Engineer: The target is a thermonuclease family protein from uncultured Ruegeria sp.
Target sequence: MKVPYIYRAHVTEIYDADTITVTVDQGFHGSLEELKIRLFGINAPEVRGPERPEGLISRDWLREQILGKDIIMQTFKAGRGKGKYGRWLANIYRSEGDEISLNDEMINLGLAKAADY
Starting binder sequence: MTAFEEVKDPEAMMQAVKRIKDRSTKNGKYPFAISLHEMYLEEQKRATPAFRAEMRAMVAQLEKEGREYAERMRRLNQ

Predicted complex (target, then binder):
Amino acid sequence: MKVPYIYRAHVTEIYDADTITVTVDQGFHGSLEELKIRLFGINAPEVRGPERPEGLISRDWLREQILGKDIIMQTFKAGRGKGKYGRWLANIYRSEGDEISLNDEMINLGLAKAADY
Amino acid sequence: MTAFEEVKDPEAMMQAVKRIKDRSTKNGKYPFAISLHEMYLEEQKRATPAFRAEMRAMVAQLEKEGREYAERMRRLNQ
């Protein structure tokens, strides 16, 4: 059984509505490293090709919500997006204690669709 | 830079917003109308008169839906 890990993170880039870059407070008195995060359980419209108009709207919404702000990430240890791609999988939240992730909120708002990993 | 500034195709953006709104409505959630409303208003500044008239009507409808949603939520939250 895997136990989810909770991290405070600072959002530095949002490439699209299911891929972001954060720096994580590692609980050490040391460096912050940038991590690429894939949002668990959702597929946002692509920001290139025929879905670009929708993809950019979803991206802009997410940027308005969290770009340059601190968030809470719930990850799974050793989790990766498509396994060998080296991205972390996470649910993200605006605040500690929130019950509904931004991942699920985007599905509810029509900004993304559910996906399986 | 906003999605509207990057795409530069008002019809495509309008269709994209409509698809997003339709999915949100099917999920029974309050439409995400305020942010979409602001995006529509920005595009209206750059669009043709015909596009502006259509957008104005859509904005009016979204505002009506938002007021009805808010009133419904007040009744449920007493």
């Amino acid at each position: 059984m895997k136990v989810p890990y909770i991290y405070r993170a600072h959002v530095t880039e949002i490439y699209d509505a299911d891929t972001i870059t954060v720096t994580v407070d590692q609980g050490f008195h040391g460096s912050l490293e940038e991590l690429k995060i894939r949002l668990f359980g959702i597929n946002a419209p692509e920001v290139r090709g025929p879905e670009r108009p929708e993809g950019l709207i979803s991206r802009d919404w997410l940027r308005e919500q969290i770009l340059g702000k601190d968030i809470i990430m719930q990850t799974f240890k050793a989790g990766r997006g498509k396994g060998k791609y080296g991205r972390w999988l996470a649910n993200i939240y605006r605040s500690e204690g929130d019950e509904i992730s931004l991942n699920d909120e985007m599905i509810n708002l029509g900004l993304a669709k559910a996906a399986d990993y | 830079m906003t999605a509207f500034e990057e795409v530069k195709d008002p019809e495509a953006m309008m269709q994209a917003v409509k698809r997003i709104k339709d999915r949100s409505t099917k999920n029974g959630k309050y439409p995400f109308a305020i942010s979409l409303h602001e995006m529509y208003l920005e595009e209206q500044k750059r669009a043709t008169p015909a596009f502006r008239a259509e957008m104005r009507a859509m904005v009016a409808q979204l505002e009506k839906e938002g007021r009805e949603y808010a009133e419904r939520m007040r009744r449920l939250n007493q």
All structures and outcomes discussed here are a prediction model's reading of the interface, not laboratory measurements.

Engineer: Rate S24A plus A60E: helps, hurts, or neutral? S24 is in the binder's helix 1 and A60 in its helix 3.

Analyst: Helps, by a large predicted margin. S24 packs against target L109, and A24 makes only slight contact there. Neither A60 nor E60 has a steady target contact, while binder R19 loses its packing on target E54. The contacts therefore don't explain the gain. Alanine may suit greasy L109 better than polar serine, but the mutations came together and neither earns sole credit. Both carry forward into the reference.

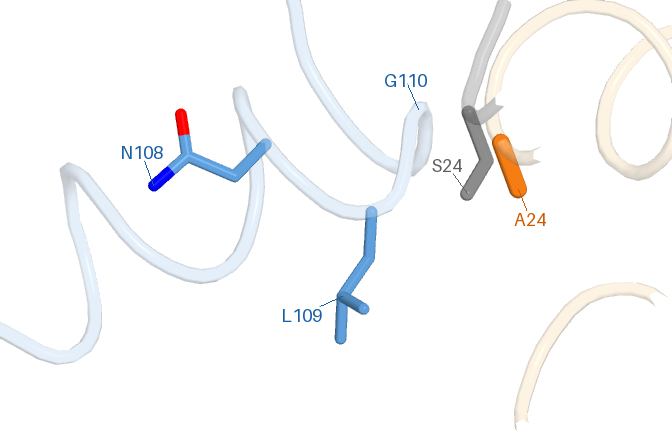
In this close-up of S24A, the old side chain is gray, the new one is orange, and target residues N108, L109 and G110 are blue. Here and below, any dashes link polar atoms that lie close in one sampled model; a bond that most other predictions lack is treated as absent in the text.

Engineer: Does combining R23L and N27D, both in helix 1, make the binder–target association less stable?

Analyst: Yes, much less stable, according to the prediction. In the reference, R23 forms a salt bridge with target E54, and its side chain hydrogen-bonds to the backbone of target G110. L23 keeps only packing on G110. N27 hydrogen-bonds to the backbone of target I107 and N108, but D27 holds no steady contact. The pose also shifts, and binder V7 and K29 lose their packing on target P53 and N108. Lost polar contacts probably contribute, though the pair can't say which mutation matters more. The reference stays put.

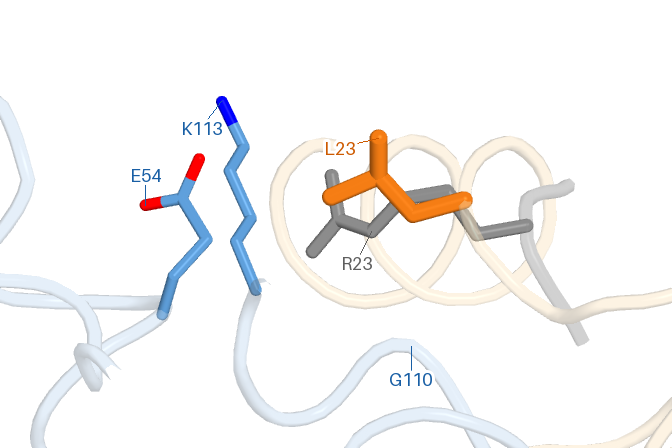
Close-up of R23L with target residues E54, G110 and K113.

Engineer: Can F32L, in helix 2, be regarded as beneficial for engagement of the target?

Analyst: No, it is predicted to be strongly detrimental. F32 packs against target W61, L109 and L111, whereas L32 reaches only L109. A new hydrogen bond from the backbone of binder M1 to target R59 doesn't make up for it. This mutation is alone, so the loss is its own; leucine probably lacks the aromatic breadth to cover all three residues. The reference keeps F32.

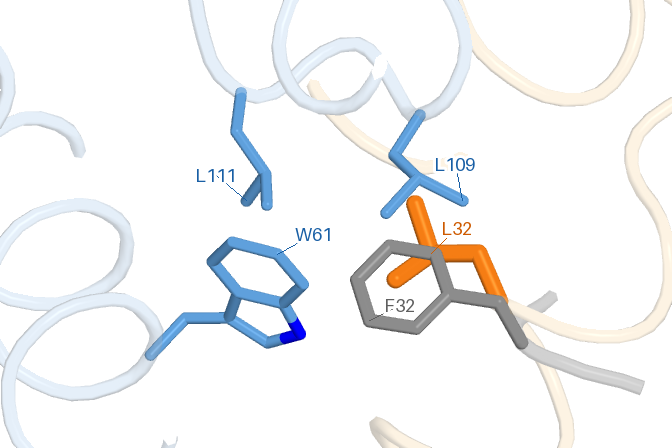
Close-up of F32L with target residues W61, L109 and L111.

Engineer: Rate A3T with R19E: helps, hurts, or neutral? A3 is in the loop before helix 1, and R19 is within that helix.

Analyst: Hurts, with a large predicted drop. In the reference, A3 packs on target L56 and I57 while its backbone hydrogen-bonds to target D60, and R19 forms a salt bridge with target E54. The model can't settle on a placement for this mutant, so its new contacts are unreadable. E19 would put a negative charge where R19 met negative E54, a likely problem, but A3T's share remains unknown. Neither mutation is kept.

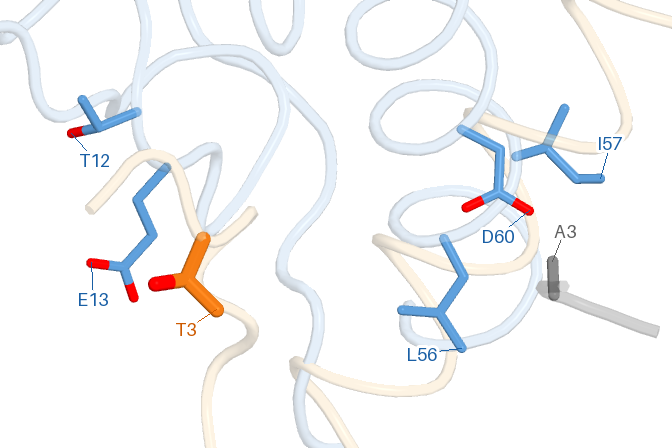
Close-up of A3T, with the variant laid onto the earlier design's pose, and target residues T12, E13, L56, I57 and D60.

Engineer: Does R23Q together with A24I, side by side in helix 1, make the association less stable?

Analyst: Yes, far less stable by prediction. R23 brings its salt bridge to target E54 and its contacts at G110; A24 lightly touches target L109. The mutant has no reliable pose, so what Q23 and I24 do can't be seen. Glutamine has no charge to pair with E54, which may matter, but the two mutations aren't separated. The reference is unchanged.

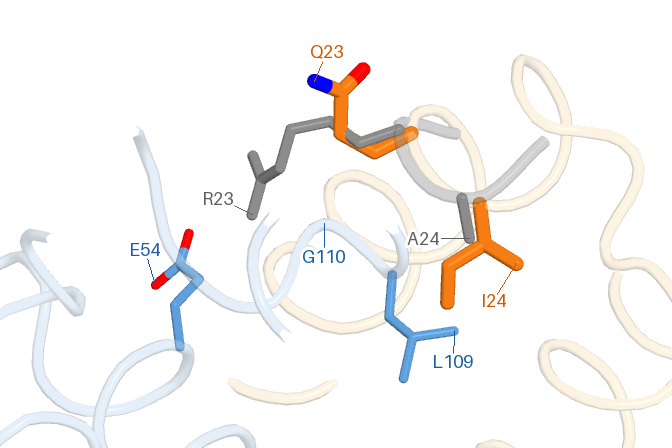
Close-up of R23Q and A24I with target residues E54, L109 and G110.

Engineer: Can A3K be regarded as beneficial for engagement of the target?

Analyst: No, it is detrimental in the prediction, a plain loss rather than a severe one. A3's packing on target L56 and I57 disappears, as does its backbone hydrogen bond to D60; K3 merely brushes D60. Binder N27 also loses its hydrogen bond to the backbone of target I107. With only one mutation, the cause is position 3, where lysine is probably too large to sit as alanine does. A3 stays in the reference.

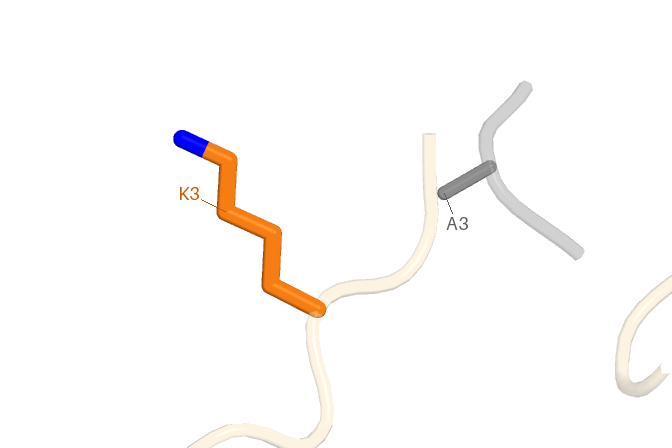
Close-up of A3K, with the old binder laid onto the new pose and no target residue close enough to be drawn.

Engineer: Rate V17A plus R23F, both in helix 1: helps, hurts, or neutral?

Analyst: Hurts, and the predicted loss is large. V17 has only a light touch on target I57, while R23 has the salt bridge to target E54 and the G110 contacts. No dependable pose emerges for the mutant, so neither replacement's contacts can be described. Phenylalanine can't form R23's salt bridge, a possible factor, but blame can't be divided between the two. The reference holds.

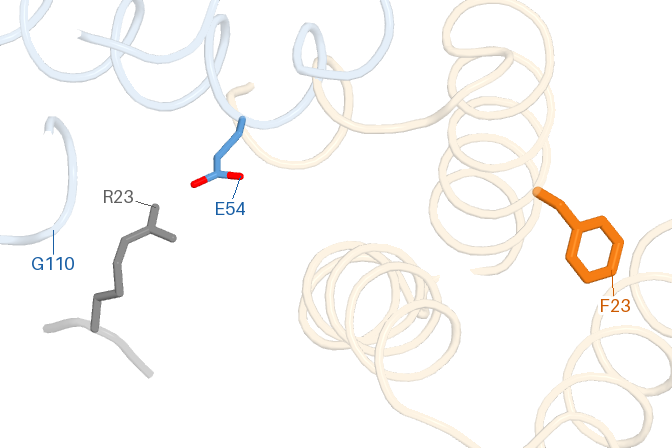
Close-up of R23F, with the variant laid onto the earlier design's pose, and target residues E54 and G110.

Engineer: Does M13V with I20R, again in helix 1, make the association less stable?

Analyst: Yes, the model expects it to be much less stable. M13 packs on target P53 and I57; I20 packs on target E54, I57 and L111. The mutant's placement is too uncertain to show what replaces those contacts. R20 would bring a charge to a largely greasy patch, a plausible cost, though M13V could contribute too. Neither mutation enters the reference.

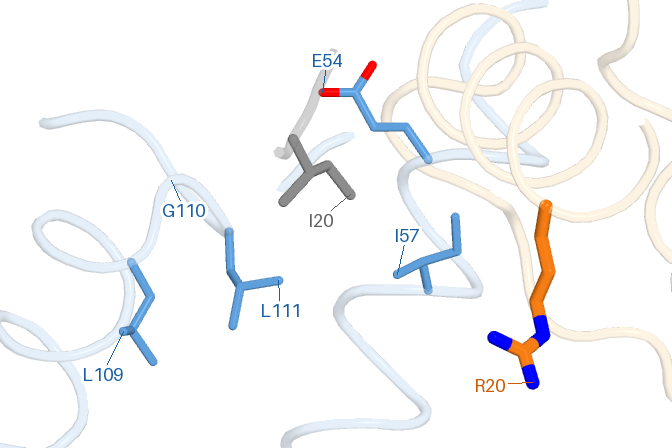
Close-up of I20R, with the variant laid onto the earlier design's pose, and target residues E54, I57, L109, G110 and L111.

Engineer: Can M1P, at the very start of the binder, be regarded as beneficial for engagement of the target?

Analyst: Yes, it is predicted to be beneficial, a clear gain. M1 makes only faint contact with target R59 and R63, whereas the backbone of P1 hydrogen-bonds to R59. Binder R19 packs on target E54 again, although N27 gives up its hydrogen bond to the I107 backbone. Proline's stiffness may help hold the chain's start in place. M1P joins S24A and A60E in the reference.

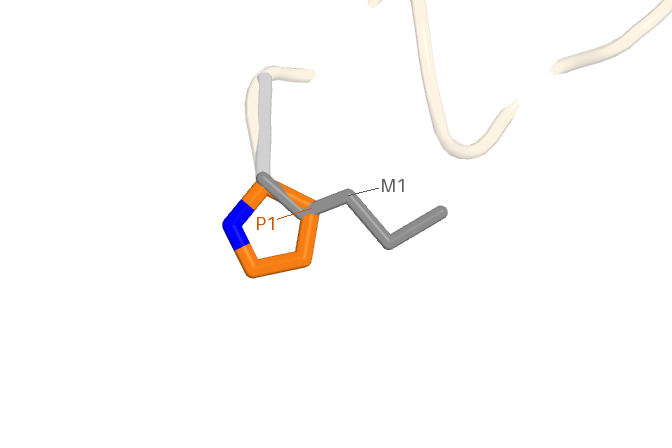
Close-up of M1P, with no target residue close enough to be drawn.

Engineer: Rate N27R, near the end of helix 1: helps, hurts, or neutral?

Analyst: Hurts, with a large predicted loss, even though the contact list grows. N27's side chain hydrogen-bonds to the backbone of target N108. R27 hydrogen-bonds to the I107 backbone and to N108, and packs on both residues, while binder R19 loses its packing on target E54. The contacts don't account for the size of the drop. R27 and the earlier D27 both add a charge, so this spot may prefer a neutral polar side chain. The reference retains N27.

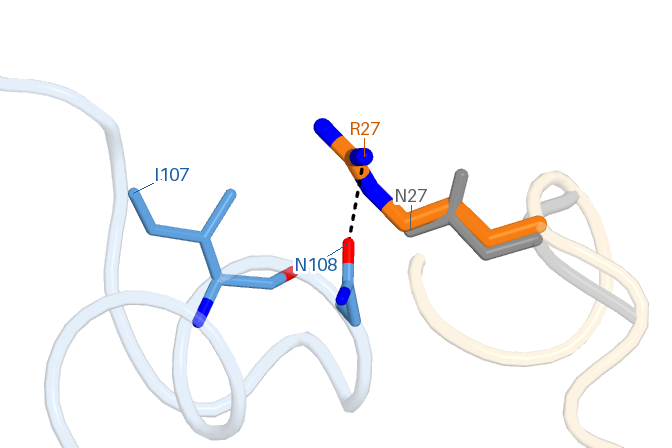
Close-up of N27R with target residues I107 and N108.

Engineer: Does K29A with E63K make the association less stable? K29 is in the loop after helix 1, and E63 is in helix 3.

Analyst: No, association is predicted to become more stable, a clear improvement. K29 packs on target N108 and L109, and A29 keeps only L109. Position 63 has no steady target contact before or after. Elsewhere, binder R23 gains packing on target K113, and N27 regains its hydrogen bond to the I107 backbone. Smaller A29 may let nearby residues settle better, but E63K could share the credit. Both mutations go into the reference, alongside M1P, S24A and A60E.

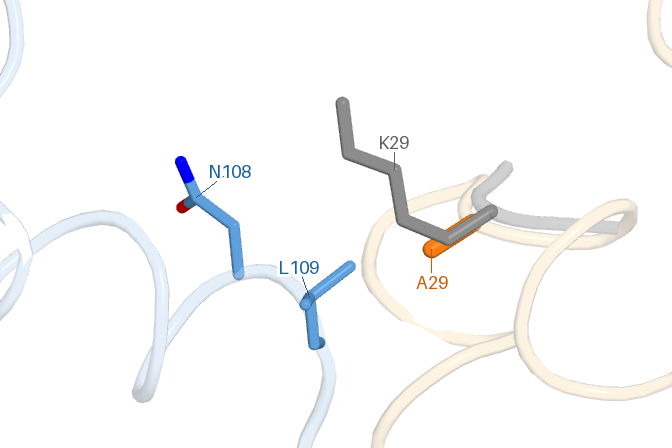
Close-up of K29A with target residues N108 and L109.

Engineer: Can A12V plus F32M be regarded as beneficial for engagement of the target? A12 is in helix 1 and F32 in helix 2.

Analyst: No, it is strongly detrimental in the prediction. That isn't obvious from the contacts: V12 packs on target P53 where A12 only grazes it, and M32 still packs on W61, L109 and L111, as F32 does. Methionine's lack of an aromatic ring is a possible reason, consistent with F32L, but A12V may also contribute. The reference remains as it was.

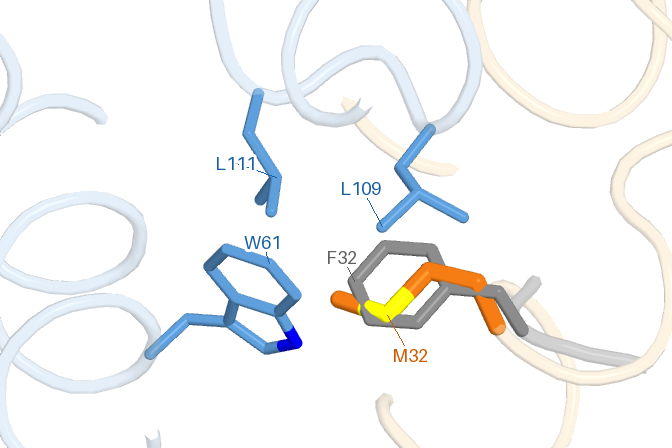
Close-up of F32M with target residues W61, L109 and L111.

Engineer: Rate A24F, at the helix 1 position that began as serine: helps, hurts, or neutral?

Analyst: Hurts, by a large predicted margin. A24 packs on target L109; F24 packs on L109 and L111. Binder L36 and Y40 also gain packing on target I57, and Y40 hydrogen-bonds to D60. In exchange, R23 loses its contact with target K113, and N27 its hydrogen bond to the I107 backbone. This mutation stands alone, and phenylalanine's bulk probably disturbs the surrounding fit. A24 remains in the reference.

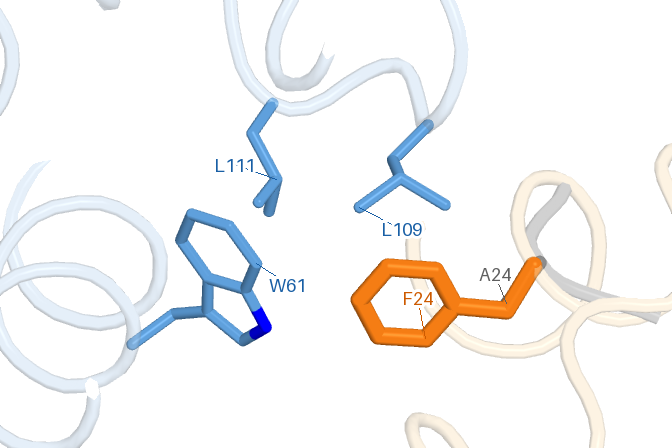
Close-up of A24F, with the old binder laid onto the new pose, and target residues W61, L109 and L111.

Engineer: Does A3Y with R19Y make the association less stable?

Analyst: Yes, less stable by prediction, though not drastically. A3's packing on target L56 and its backbone hydrogen bond to D60 are lost, while Y3 packs on I57 and D60. Y19 still packs on target E54, as R19 does. Binder E6 now lies close to D60, which has the same charge, and P1 loses its backbone hydrogen bond to R59. Tyrosine's size at position 3 is a likely factor, but R19Y isn't cleared. Neither is adopted.

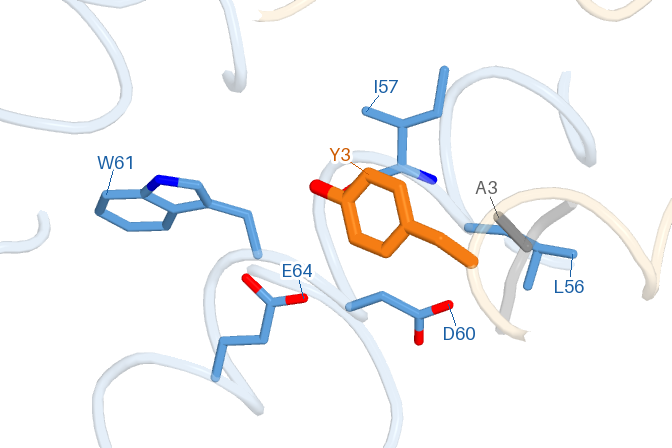
Close-up of A3Y with target residues L56, I57, D60, W61 and E64.

Engineer: Can A12H plus R23L, both in helix 1, be regarded as beneficial for engagement of the target?

Analyst: No, it is inconsequential in the prediction. H12 grazes target P53 just as A12 does. L23 gives up the salt bridge to target E54 and the hydrogen bond to the G110 backbone, but still packs on G110. It also removes R23's positive charge from near target K113, which may offset part of the loss. So R23 looks useful rather than indispensable, with the caution that A12H came along. The reference doesn't change.

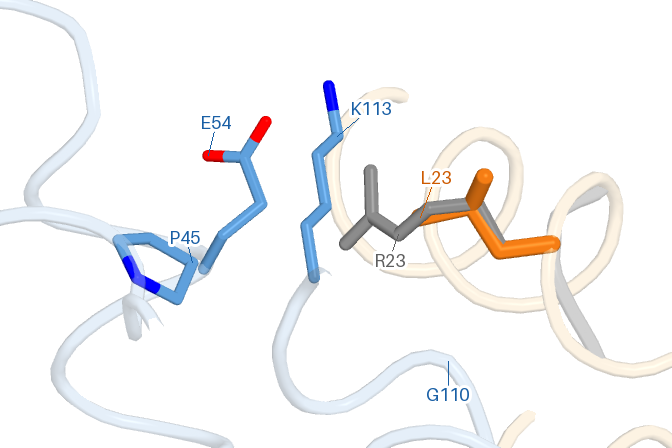
Close-up of R23L with target residues P45, E54, G110 and K113.

Engineer: Rate A12P with I20L, also in helix 1: helps, hurts, or neutral?

Analyst: Hurts, a plain loss by prediction. P12 still only grazes target P53. I20 packs on target E54, I57, G110 and L111, but L20 keeps G110 alone. Binder R23 also loses its packing on G110 and K113. Leucine is as greasy as isoleucine, so the difference may lie in side-chain shape, but A12P can't be ruled out. The reference keeps A12 and I20.

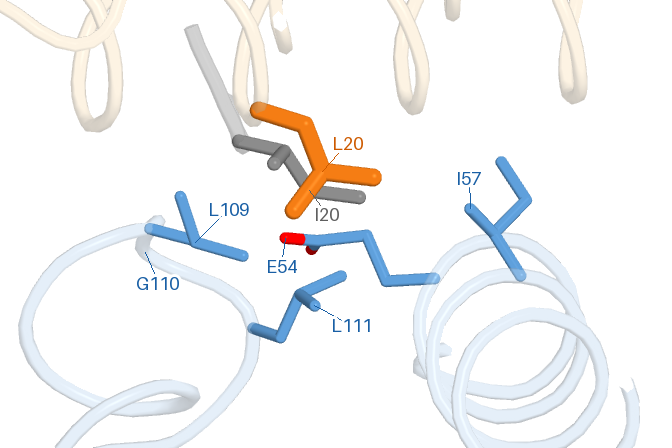
Close-up of I20L with target residues E54, I57, L109, G110 and L111.

Engineer: Does E6W with F32N make the association less stable? E6 is in the first loop and F32 in helix 2.

Analyst: Yes, much less stable, the model predicts. E6 forms salt bridges with target R52 and R59 and packs on L56; W6 has no steady contact. F32's packing on W61, L109 and L111 shrinks to L109 alone with N32. Binder P1 loses its backbone hydrogen bond to R59, and N27 its hydrogen bond to the N108 backbone. Uncharged tryptophan can't replace E6's salt bridges, but the two mutations' shares can't be separated. Neither is carried forward.

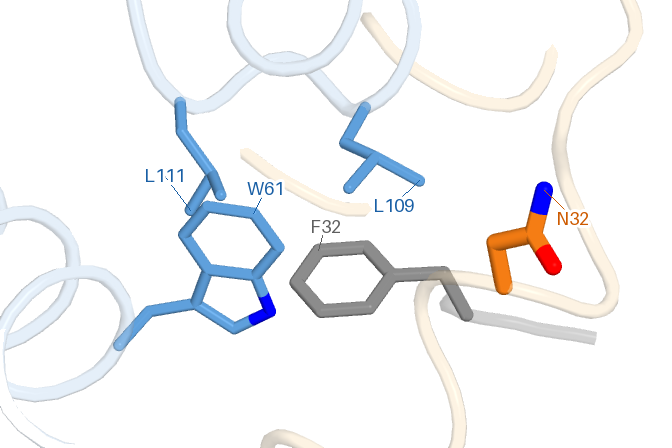
Close-up of F32N with target residues W61, L109 and L111.

Engineer: Which design ends up as the overall best?

Analyst: The reference carrying M1P, S24A, K29A, A60E and E63K. It is predicted to be far better than the start, with a confidently modelled interface.
Final binder sequence: PTAFEEVKDPEAMMQAVKRIKDRATKNGAYPFAISLHEMYLEEQKRATPAFRAEMRAMVEQLKKEGREYAERMRRLNQ

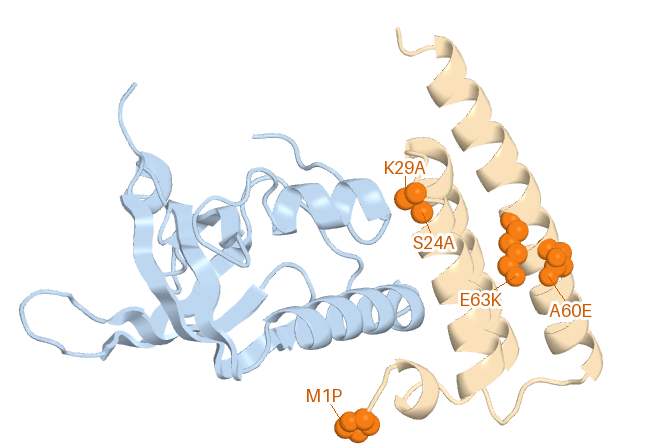
The whole final complex, with the target in pale blue, the binder in pale orange, and the side chains that differ from the start as orange spheres.

Engineer: What does this target want from a binder?

Analyst: The predictions favor a mostly greasy contact surface framed by a few well-placed polar groups. F32 is the clearest anchor: target W61, L109 and L111 seem to want an aromatic there, since leucine alone costs a great deal, and the pairs containing methionine or asparagine also lose. I20 and M13 cover target I57 with greasy side chains, and the pairs that alter them do worse, though neither is isolated.

Small residues matter too. Position 3 favors alanine beside target L56 and I57; lysine alone hurts there, and the pairs with threonine or tyrosine fare no better. Position 24 also favors alanine against L109, where phenylalanine alone is costly.

Among polar positions, N27 suits the backbone at target I107 and N108, and charged replacements are best avoided. E6 matches target R52 and R59, though its one replacement came with a change at F32. An arginine at 19 or 23 can meet target E54, but R23's role is less certain: leucine there, paired with A12H, is neutral, while other pairs changing R23 lose badly.

Finally, M1P alone is favorable at the chain's start. The gains that include A60E and E63K can't be assigned to those mutations, which have no steady target contact.